Student: The target is a bacterial DUF3872 domain-containing protein: MKSKSTFIAFAILILFFGAQCQKEFTVPEELIGVWVTDDPKYVDHPFEIKKDTLIFEQGLGYFDFDVFPIVDLEKMDEDGNTLYIIHYLIRAGRKFEFSFYYTPTEGGVIRFKNQPEMKWTKKKS

The starting nanobody, numbered sequentially along its chain, is: EVQLVESGGGLVQAGESLRLSCAASGSKIPIDASGWYRQPPGKQREGVAAITDSGRIIYAESVKGRFAISKANAKNTVYLQMNSLRPEDTAVYYCKVGTRDEDYWGQGTQVTVSS

Structure prediction before any mutation:
Amino acid sequence: MKSKSTFIAFAILILFFGAQCQKEFTVPEELIGVWVTDDPKYVDHPFEIKKDTLIFEQGLGYFDFDVFPIVDLEKMDEDGNTLYIIHYLIRAGRKFEFSFYYTPTEGGVIRFKNQPEMKWTKKKS
Amino acid sequence: EVQLVESGGGLVQAGESLRLSCAASGSKIPIDASGWYRQPPGKQREGVAAITDSGRIIYAESVKGRFAISKANAKNTVYLQMNSLRPEDTAVYYCKVGTRDEDYWGQGTQVTVSS
Repeated sequence: MKSKSTFIAFAILILFFGAQCQKEFTVPEELIGVWVTDDPKYVDHPFEIKKDTLIFEQGLGYFDFDVFPIVDLEKMDEDGNTLYIIHYLIRAGRKFEFSFYYTPTEGGVIRFKNQPEMKWTKKKS
Repeated sequence: EVQLVESGGGLVQAGESLRLSCAASGSKIPIDASGWYRQPPGKQREGVAAITDSGRIIYAESVKGRFAISKANAKNTVYLQMNSLRPEDTAVYYCKVGTRDEDYWGQGTQVTVSS
């Protein structure tokens, strides 16, 4: 009884094999750390970039550190500025982007693409 | 599979102290954040304290100065030292542990503070 079930089994194997292929990326060491700002609205809301995770602090009256897996990273030049885009997942599996400019002076400066006036610097250890 | 074992709850009088422990086992990847939440009788669950693997800490305003969160990385254990307990601190206390992949919740431990 050679049937469509055998074909489905082979298709499932191909899908599992393809789903196990992972993108190769490395979070640059210059980005790794805890990032802080002097802006009064965000002074108590640092974020952290690790080799494979982002950690944000929730704001809306909840104490929680949101831990998000990083699934891709892009680096581009934009008019002489370095732009990073970090792709991450929330627990529902939805993909989001975190986009920022990076300047290597003074141990590194991050400025969010959507709020470039706000300066983020790496917390000293 | 991460498993959480909570301990240290009980019945105490106002002004006394308790120390809660939450031991995580079975994680093959780092624990990035840990915390304590509580659910008072008839109320919604609320955050109490949280700590990251890098040592960043936050507290609920109502417990600041009375409670202290800490961790022992070698044991994958997070602690909540609760001093100067009040009847308002009566609640089921839950441990929460987060990895890059998933959040895990303990089953909860009862803390009852009598006046």

Every structure and effect on binding here is predicted by computation, not measured.

In the first trial, how does D to G at position 101 affect recognition? The binder's D101, in CDR3, only grazes target R91.

Tutor: Predicted recognition suffers badly, and no reliable binding pose emerges. So faint a contact doesn't explain that, though glycine may leave the loop too flexible.

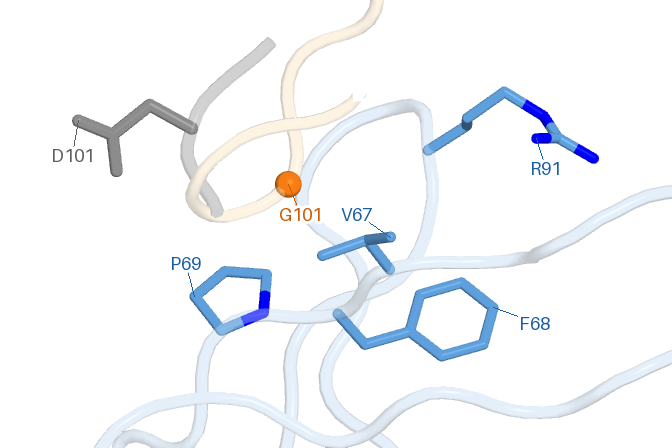
D to G at position 101 near target P69 and R91, with the old side chain gray, the new one orange and target residues blue. Throughout, dashed lines are the polar contacts of just the one model drawn; the text goes by what most predictions agree on, which may be fewer bonds.

Student: Is I to L at position 51 an improvement? This CDR2 isoleucine just brushes target F65.

Tutor: No, predicted binding is about the same, so the starting sequence remains the working design. The leucine makes no lasting contact. Binder K96 switches its salt bridge from target D64 to D66, while binder D32 gains a hydrogen bond to target T53 but nears the like-charged target D52. These shifts may cancel out.

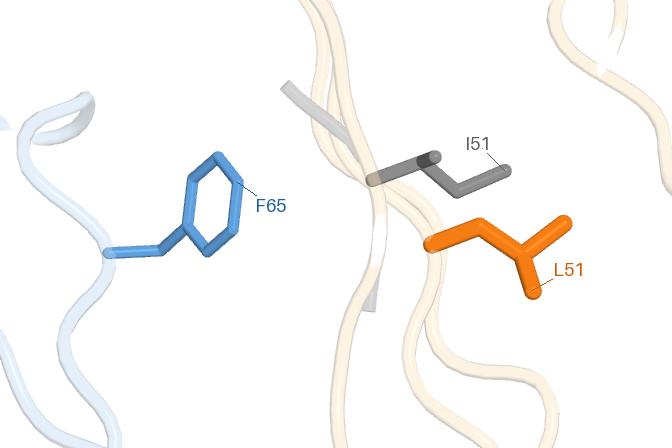
I to L at position 51 beside target F65.

Student: Which way would T to V at position 99, with R to K at position 100, move binding? Both CDR3 residues hydrogen-bond through their backbones to target R91. The arginine also lies against target D52, T53 and P69 and bonds to the backbones of D52 and I70.

Tutor: Sharply downward, in the prediction, with no dependable pose. Lysine probably cannot reproduce arginine's spread of hydrogen bonds, but either mutation could be responsible.

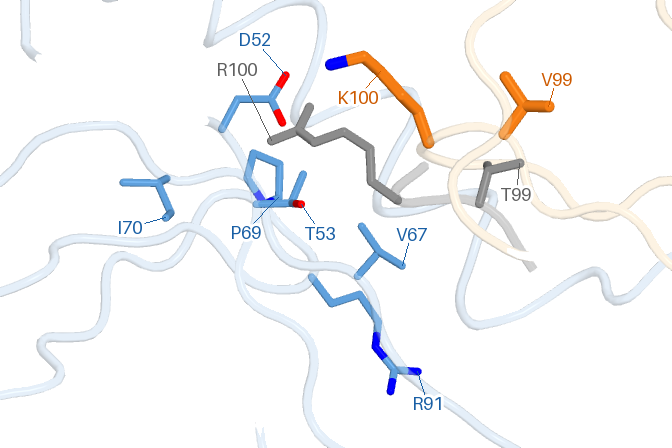
T to V at position 99 and R to K at position 100, with target D52, I70 and R91.

Student: Is T to K at position 52, again with R to K at position 100, predicted to bind better? Binder T52, in CDR2, rests on target F65, and the arginine reaches target D52 and I70.

Tutor: No, it is predicted to be far worse, and its placement is uncertain. A long, charged side chain may fit poorly against the target's F65 ring, although this trial doesn't separate the two lysines.

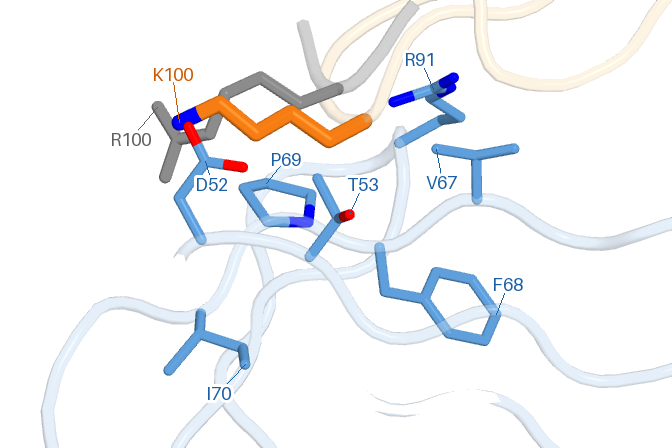
R to K at position 100, overlaid on the earlier design's pose, near target D52, P69 and I70.

Student: Can T to Y at position 52, with T to F at position 99, out-bind the working design? The threonines contact target F65 and R91, respectively.

Tutor: No, it is expected to fall far short. There is no trustworthy pose to inspect, but one or both rings may be too bulky for a space that suits threonine.

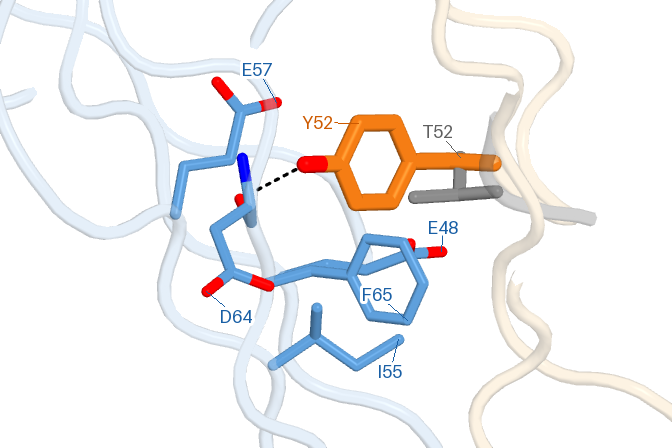
T to Y at position 52 among target E48, I55 and F65.

Student: If built, would I to K at position 58, with D to E at position 103, beat the working design? Binder I58, in CDR2, leans on target F63 and F65; binder D103, in CDR3, forms a salt bridge with target R91.

Tutor: Probably not; predicted binding is weaker. The lysine keeps both ring contacts, pairs with target E57 and bonds to the backbone of target Y62. The glutamate still pairs with R91 but approaches target D66, and binder R100 loses its backbone bond to R91. Repulsion between the acids may help outweigh the gains.

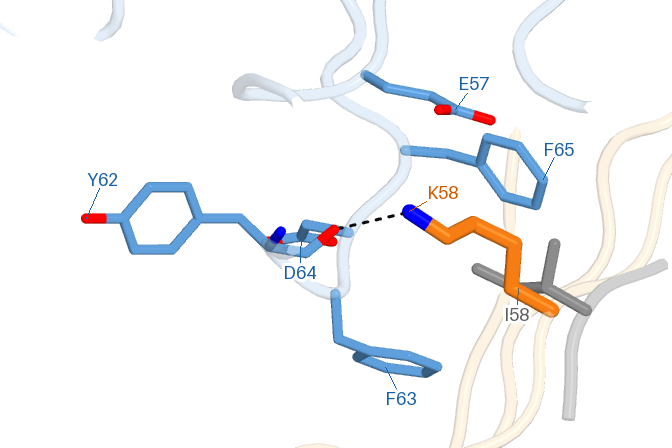
I to K at position 58 with target E57, Y62, F63 and F65.

Student: What happens to recognition with K to R at position 96 and D to I at position 103? These CDR3 residues form salt bridges with target D64 and R91, respectively.

Tutor: Computed recognition drops steeply, leaving no convincing pose. Isoleucine cannot pair with a charge, and arginine is bulkier than lysine, so either could contribute.

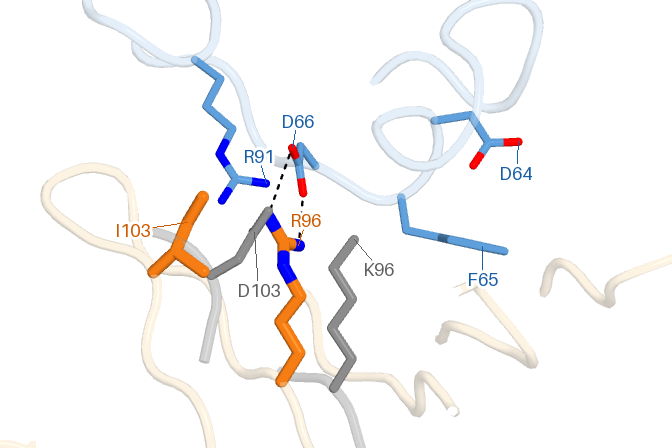
K to R at position 96 and D to I at position 103, near target D64, D66 and R91.

Student: Does G to M at position 98 improve binding? This CDR3 glycine hardly reaches target R91.

Tutor: Yes, the predicted improvement is large, and this becomes the working design. Methionine settles against target V67, probably filling a hydrophobic space that glycine leaves empty. Binder A50 and framework residue Y37 also come to rest on target F63, though Y37 loses its hydrogen bond to that residue's backbone.

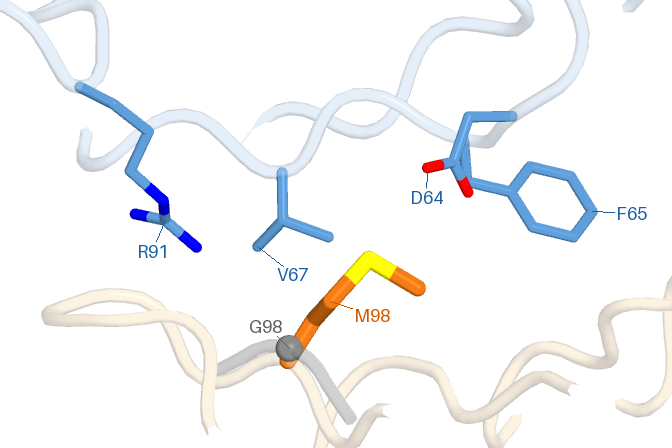
G to M at position 98 with target F65, V67 and R91.

Student: In what direction do R to K at position 100 and D to L at position 103 take binding? The arginine now has a salt bridge to target D52 alongside its hydrogen bonds, and the aspartate pairs with target R91.

Tutor: Downward, as modelled. Lysine lies against target D52, T53 and P69 without those polar bonds, and leucine finds no steady partner. Keeping a positive charge seems insufficient to keep arginine's contacts, though the lost R91 pairing may matter too.

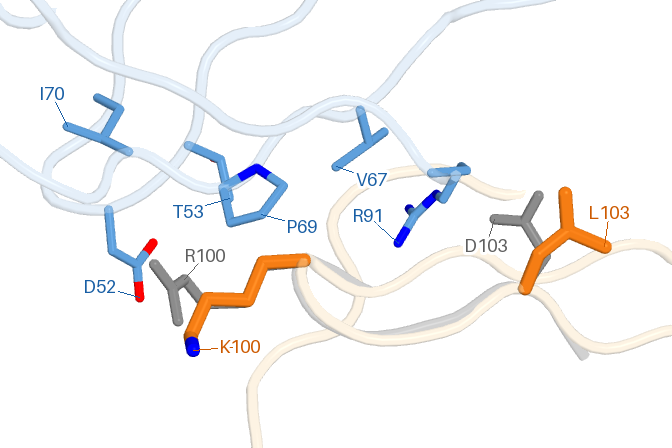
R to K at position 100 and D to L at position 103, with target D52, P69 and R91.

Student: Is the variant with D to L at position 32 and E to D at position 102 predicted to be the better binder? Binder D32, in CDR1, pairs with target K50 and touches V67; binder E102, in CDR3, only skims target R91.

Tutor: Yes, predicted better, and both mutations join the working design. Leucine gives up the salt bridge but nestles against target K50, T53 and V67. Binder D102 gains a backbone hydrogen bond to R91, and binder D103 now presses on that arginine too. Nonpolar packing, a better-seated CDR3, or both may explain the gain.

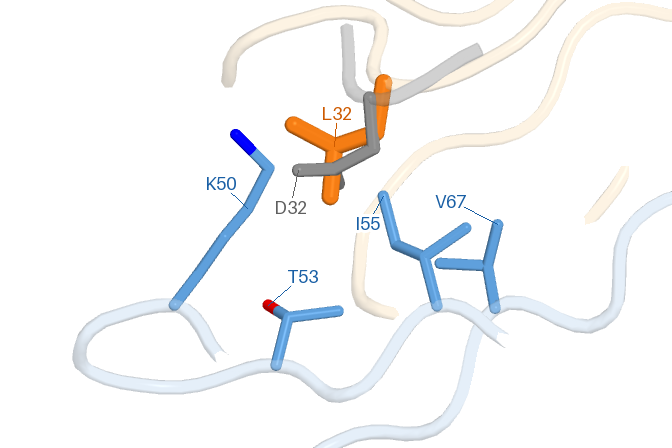
D to L at position 32 beside target K50, T53 and V67.

Student: Can D to Q at position 53, with D to S at position 103, outdo the working design? Binder D53, in CDR2, pairs with target K50 but sits near the like-charged E48; binder D103 pairs with target R91.

Tutor: No, its predicted binding falls far short. Both salt bridges give way to hydrogen bonds, and binder positions 99, 100 and 102 lose their backbone bonds to R91. Neutral groups appear to be poor substitutes opposite these positive charges.

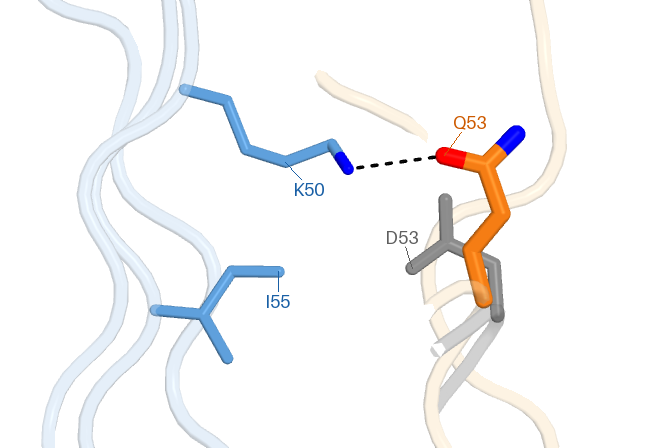
D to Q at position 53 near target K50 and I55.

Student: Would a nanobody with R to N at position 100 and D to V at position 103 come out ahead? The arginine holds target D52, P69 and I70, and both residues engage target R91.

Tutor: Probably not; it is expected to bind less well. Asparagine hydrogen-bonds to target T53 and touches P69, while valine rests on R91. Neither is charged, so the missing salt bridges are a likely cause.

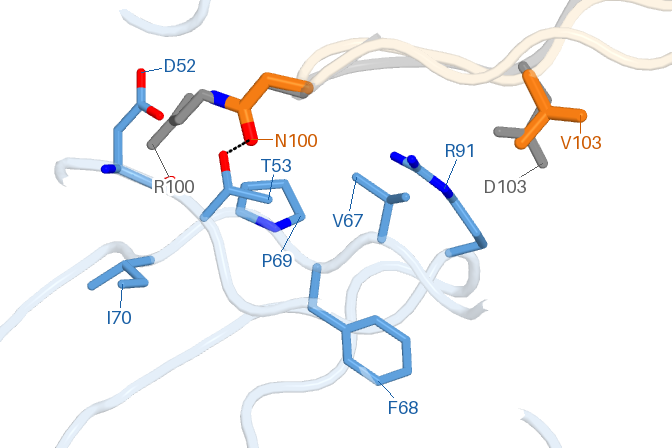
R to N at position 100 and D to V at position 103, with target T53, P69 and R91.

Student: How does recognition respond to D to L at position 53 with D to G at position 103? Those aspartates pair with target K50 and R91, respectively.

Tutor: It suffers greatly in the prediction, and the binder has no settled placement. Removing both acids plausibly deprives those positive residues of their partners.

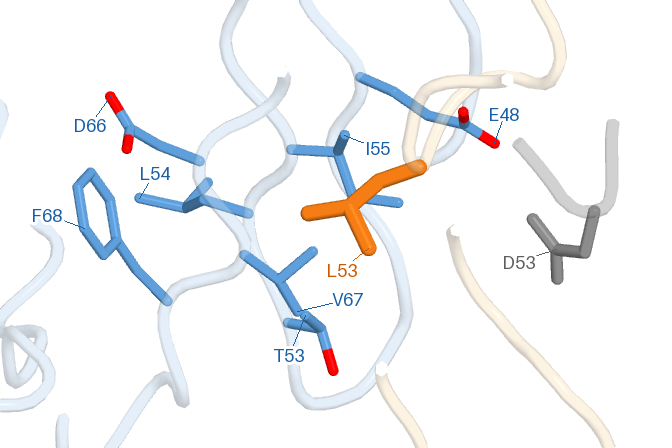
D to L at position 53, overlaid on the earlier design's pose, with target E48, I55 and V67.

Student: Is D to S at position 103 an improvement on its own? The aspartate both leans on target R91 and pairs with its charge.

Tutor: No, it is a predicted regression. Serine holds no stable contact, and binder positions 99, 100 and 102 again lose their backbone bonds to R91, suggesting that the aspartate positions R91 for the whole loop. The drop is smaller than when D to Q at position 53 accompanies it, so that mutation probably has its own cost.

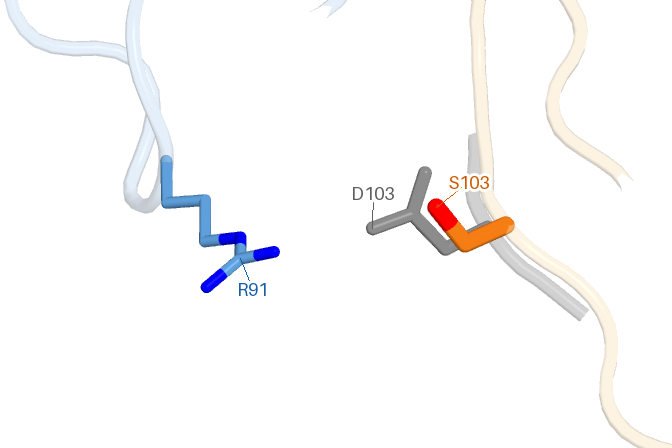
D to S at position 103 beside target R91.

Student: Where does binding go if L to F at position 32 accompanies D to S at position 103? The leucine touches target K50, T53 and V67, and the aspartate holds target R91.

Tutor: Down, by prediction. Phenylalanine keeps leucine's partners, while the R91 bonds disappear as they do with serine alone. The larger ring apparently cannot make up for that loss.

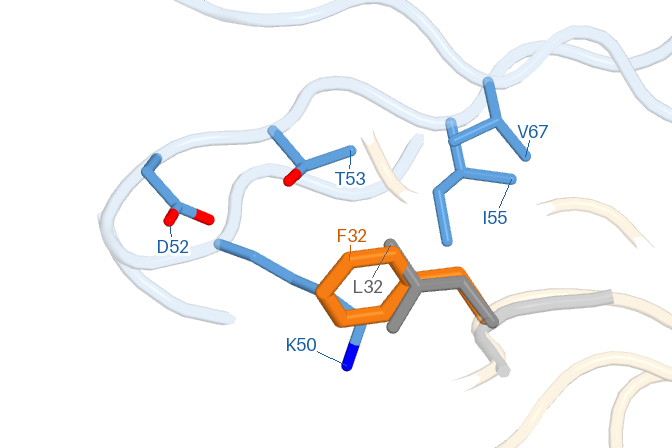
L to F at position 32 among target K50, T53 and V67.

Student: Do the predictions favor R to K at position 56 with I to N at position 58? In CDR2, the arginine lies against target V34, P46 and F65 and pairs with E48 and E57. The isoleucine touches target F63, D64 and F65.

Tutor: Yes, predicted binding is better, and the working design takes both. Lysine keeps target P46, F65 and E57 and bonds to the backbone of target D44. Asparagine stays against both rings and bonds to the F63 backbone. These new bonds may outweigh losing the E48 salt bridge and that between binder K96 and target D64, but neither mutation can be credited alone.

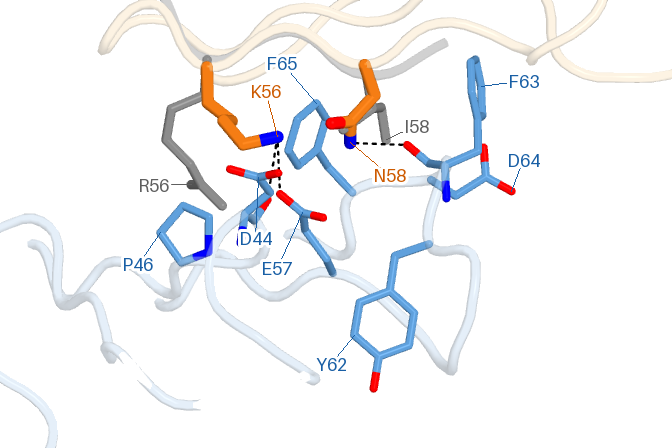
R to K at position 56 and I to N at position 58, with target D44, E57, F63 and F65.

Student: Can A to V at position 50 out-bind the working design? This CDR2 alanine sits against target F63 and F65.

Tutor: No, it is computed to fall far short. Valine touches the same rings, while binder D103 loses its packing against target R91. The contacts hardly explain so large a drop; perhaps the branched side chain crowds a snug fit.

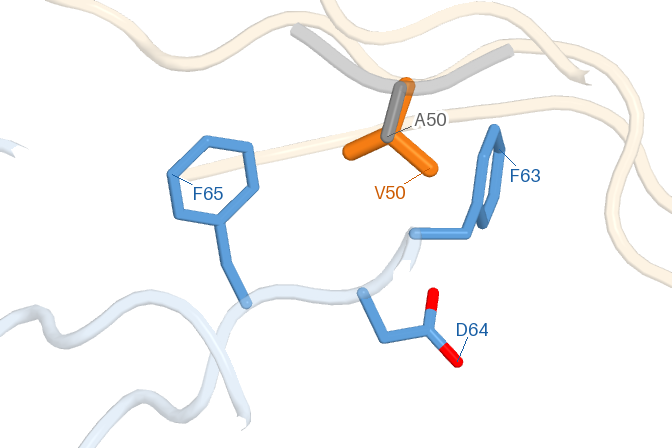
A to V at position 50 next to target F63, D64 and F65.

Student: Supposing it were made, would K to Y at position 56 with Y to L at position 59 win? The lysine contacts target D44, P46, E57 and F65; binder Y59, also in CDR2, scarcely meets target F63.

Tutor: Probably not; modelled binding is weaker. The new tyrosine touches target V34, P46 and F65 and hydrogen-bonds to target K123, but the D44 and E57 bonds are gone. Leucine remains marginal at F63. This acidic patch may prefer a positive charge, though the leucine could also contribute.

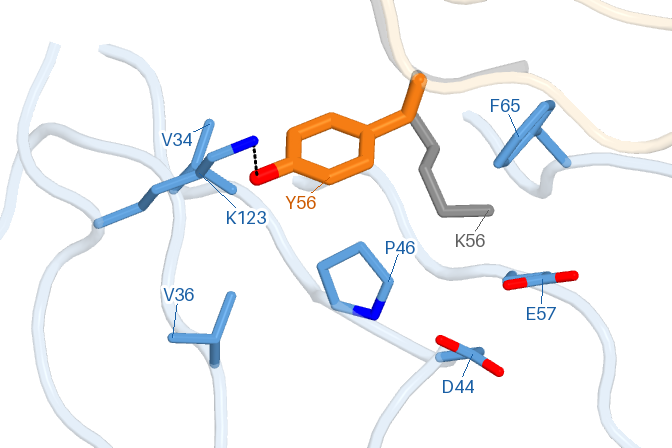
K to Y at position 56 with target D44, P46, E57 and K123.

Student: What do R to F at position 100 and D to F at position 102 do to recognition? The arginine engages target D52, P69, I70 and R91, while the aspartate now only brushes R91.

Tutor: Predicted recognition is much poorer, with no credible pose. Phenylalanine offers neither arginine's charge nor its side-chain hydrogen bonds, and the second ring may disturb the loop.

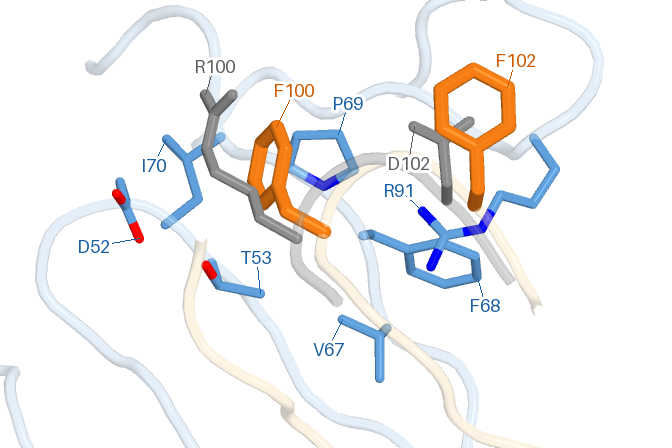
R to F at position 100 and D to F at position 102, overlaid on the earlier design's pose, near target D52, P69 and R91.

Student: Which design is best overall?

Tutor: The one carrying G to M at position 98, D to L at position 32, E to D at position 102, R to K at position 56 and I to N at position 58. It is predicted to bind far better than the start, with a confidently modelled interface.

Its sequence is: EVQLVESGGGLVQAGESLRLSCAASGSKIPILASGWYRQPPGKQREGVAAITDSGKINYAESVKGRFAISKANAKNTVYLQMNSLRPEDTAVYYCKVMTRDDDYWGQGTQVTVSS

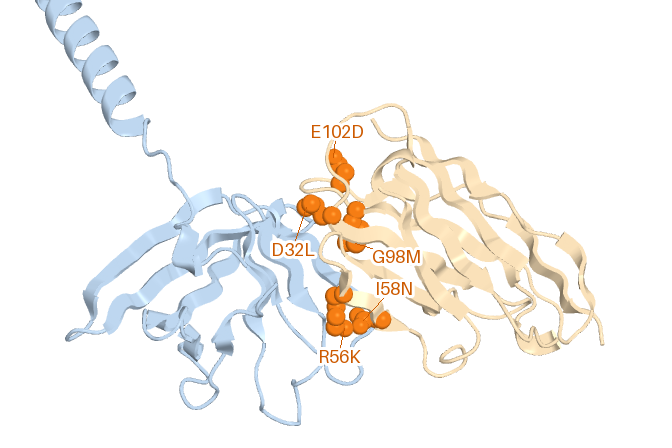
The whole final complex, with the target pale blue, the binder pale orange and side chains that differ from the start as orange spheres.

Student: What does this target want from a binder?

Tutor: The predictions favor close cover of target F63, F65 and V67, surrounded by matched polar contacts. Methionine at binder position 98 is the clearest single gain. The binder's small A50 and T52 sit against the rings, Y37 meets target F63 and D64, and L32 lies over target V67.

Around that patch, they favor arginine at binder position 100 for target D52 and I70, and aspartates at positions 103 and 53 for target R91 and K50. Binder K56 and N58 add hydrogen bonds to the target's backbone, though they are supported only as a pair, as are L32 and D102.

They disfavor valine at binder position 50, glycine at 101 and serine at 103. Every variant that replaces binder R100, enlarges T52 or T99, or neutralizes D53 is also predicted to bind worse, so those mutations are best avoided, even though each appears only alongside another.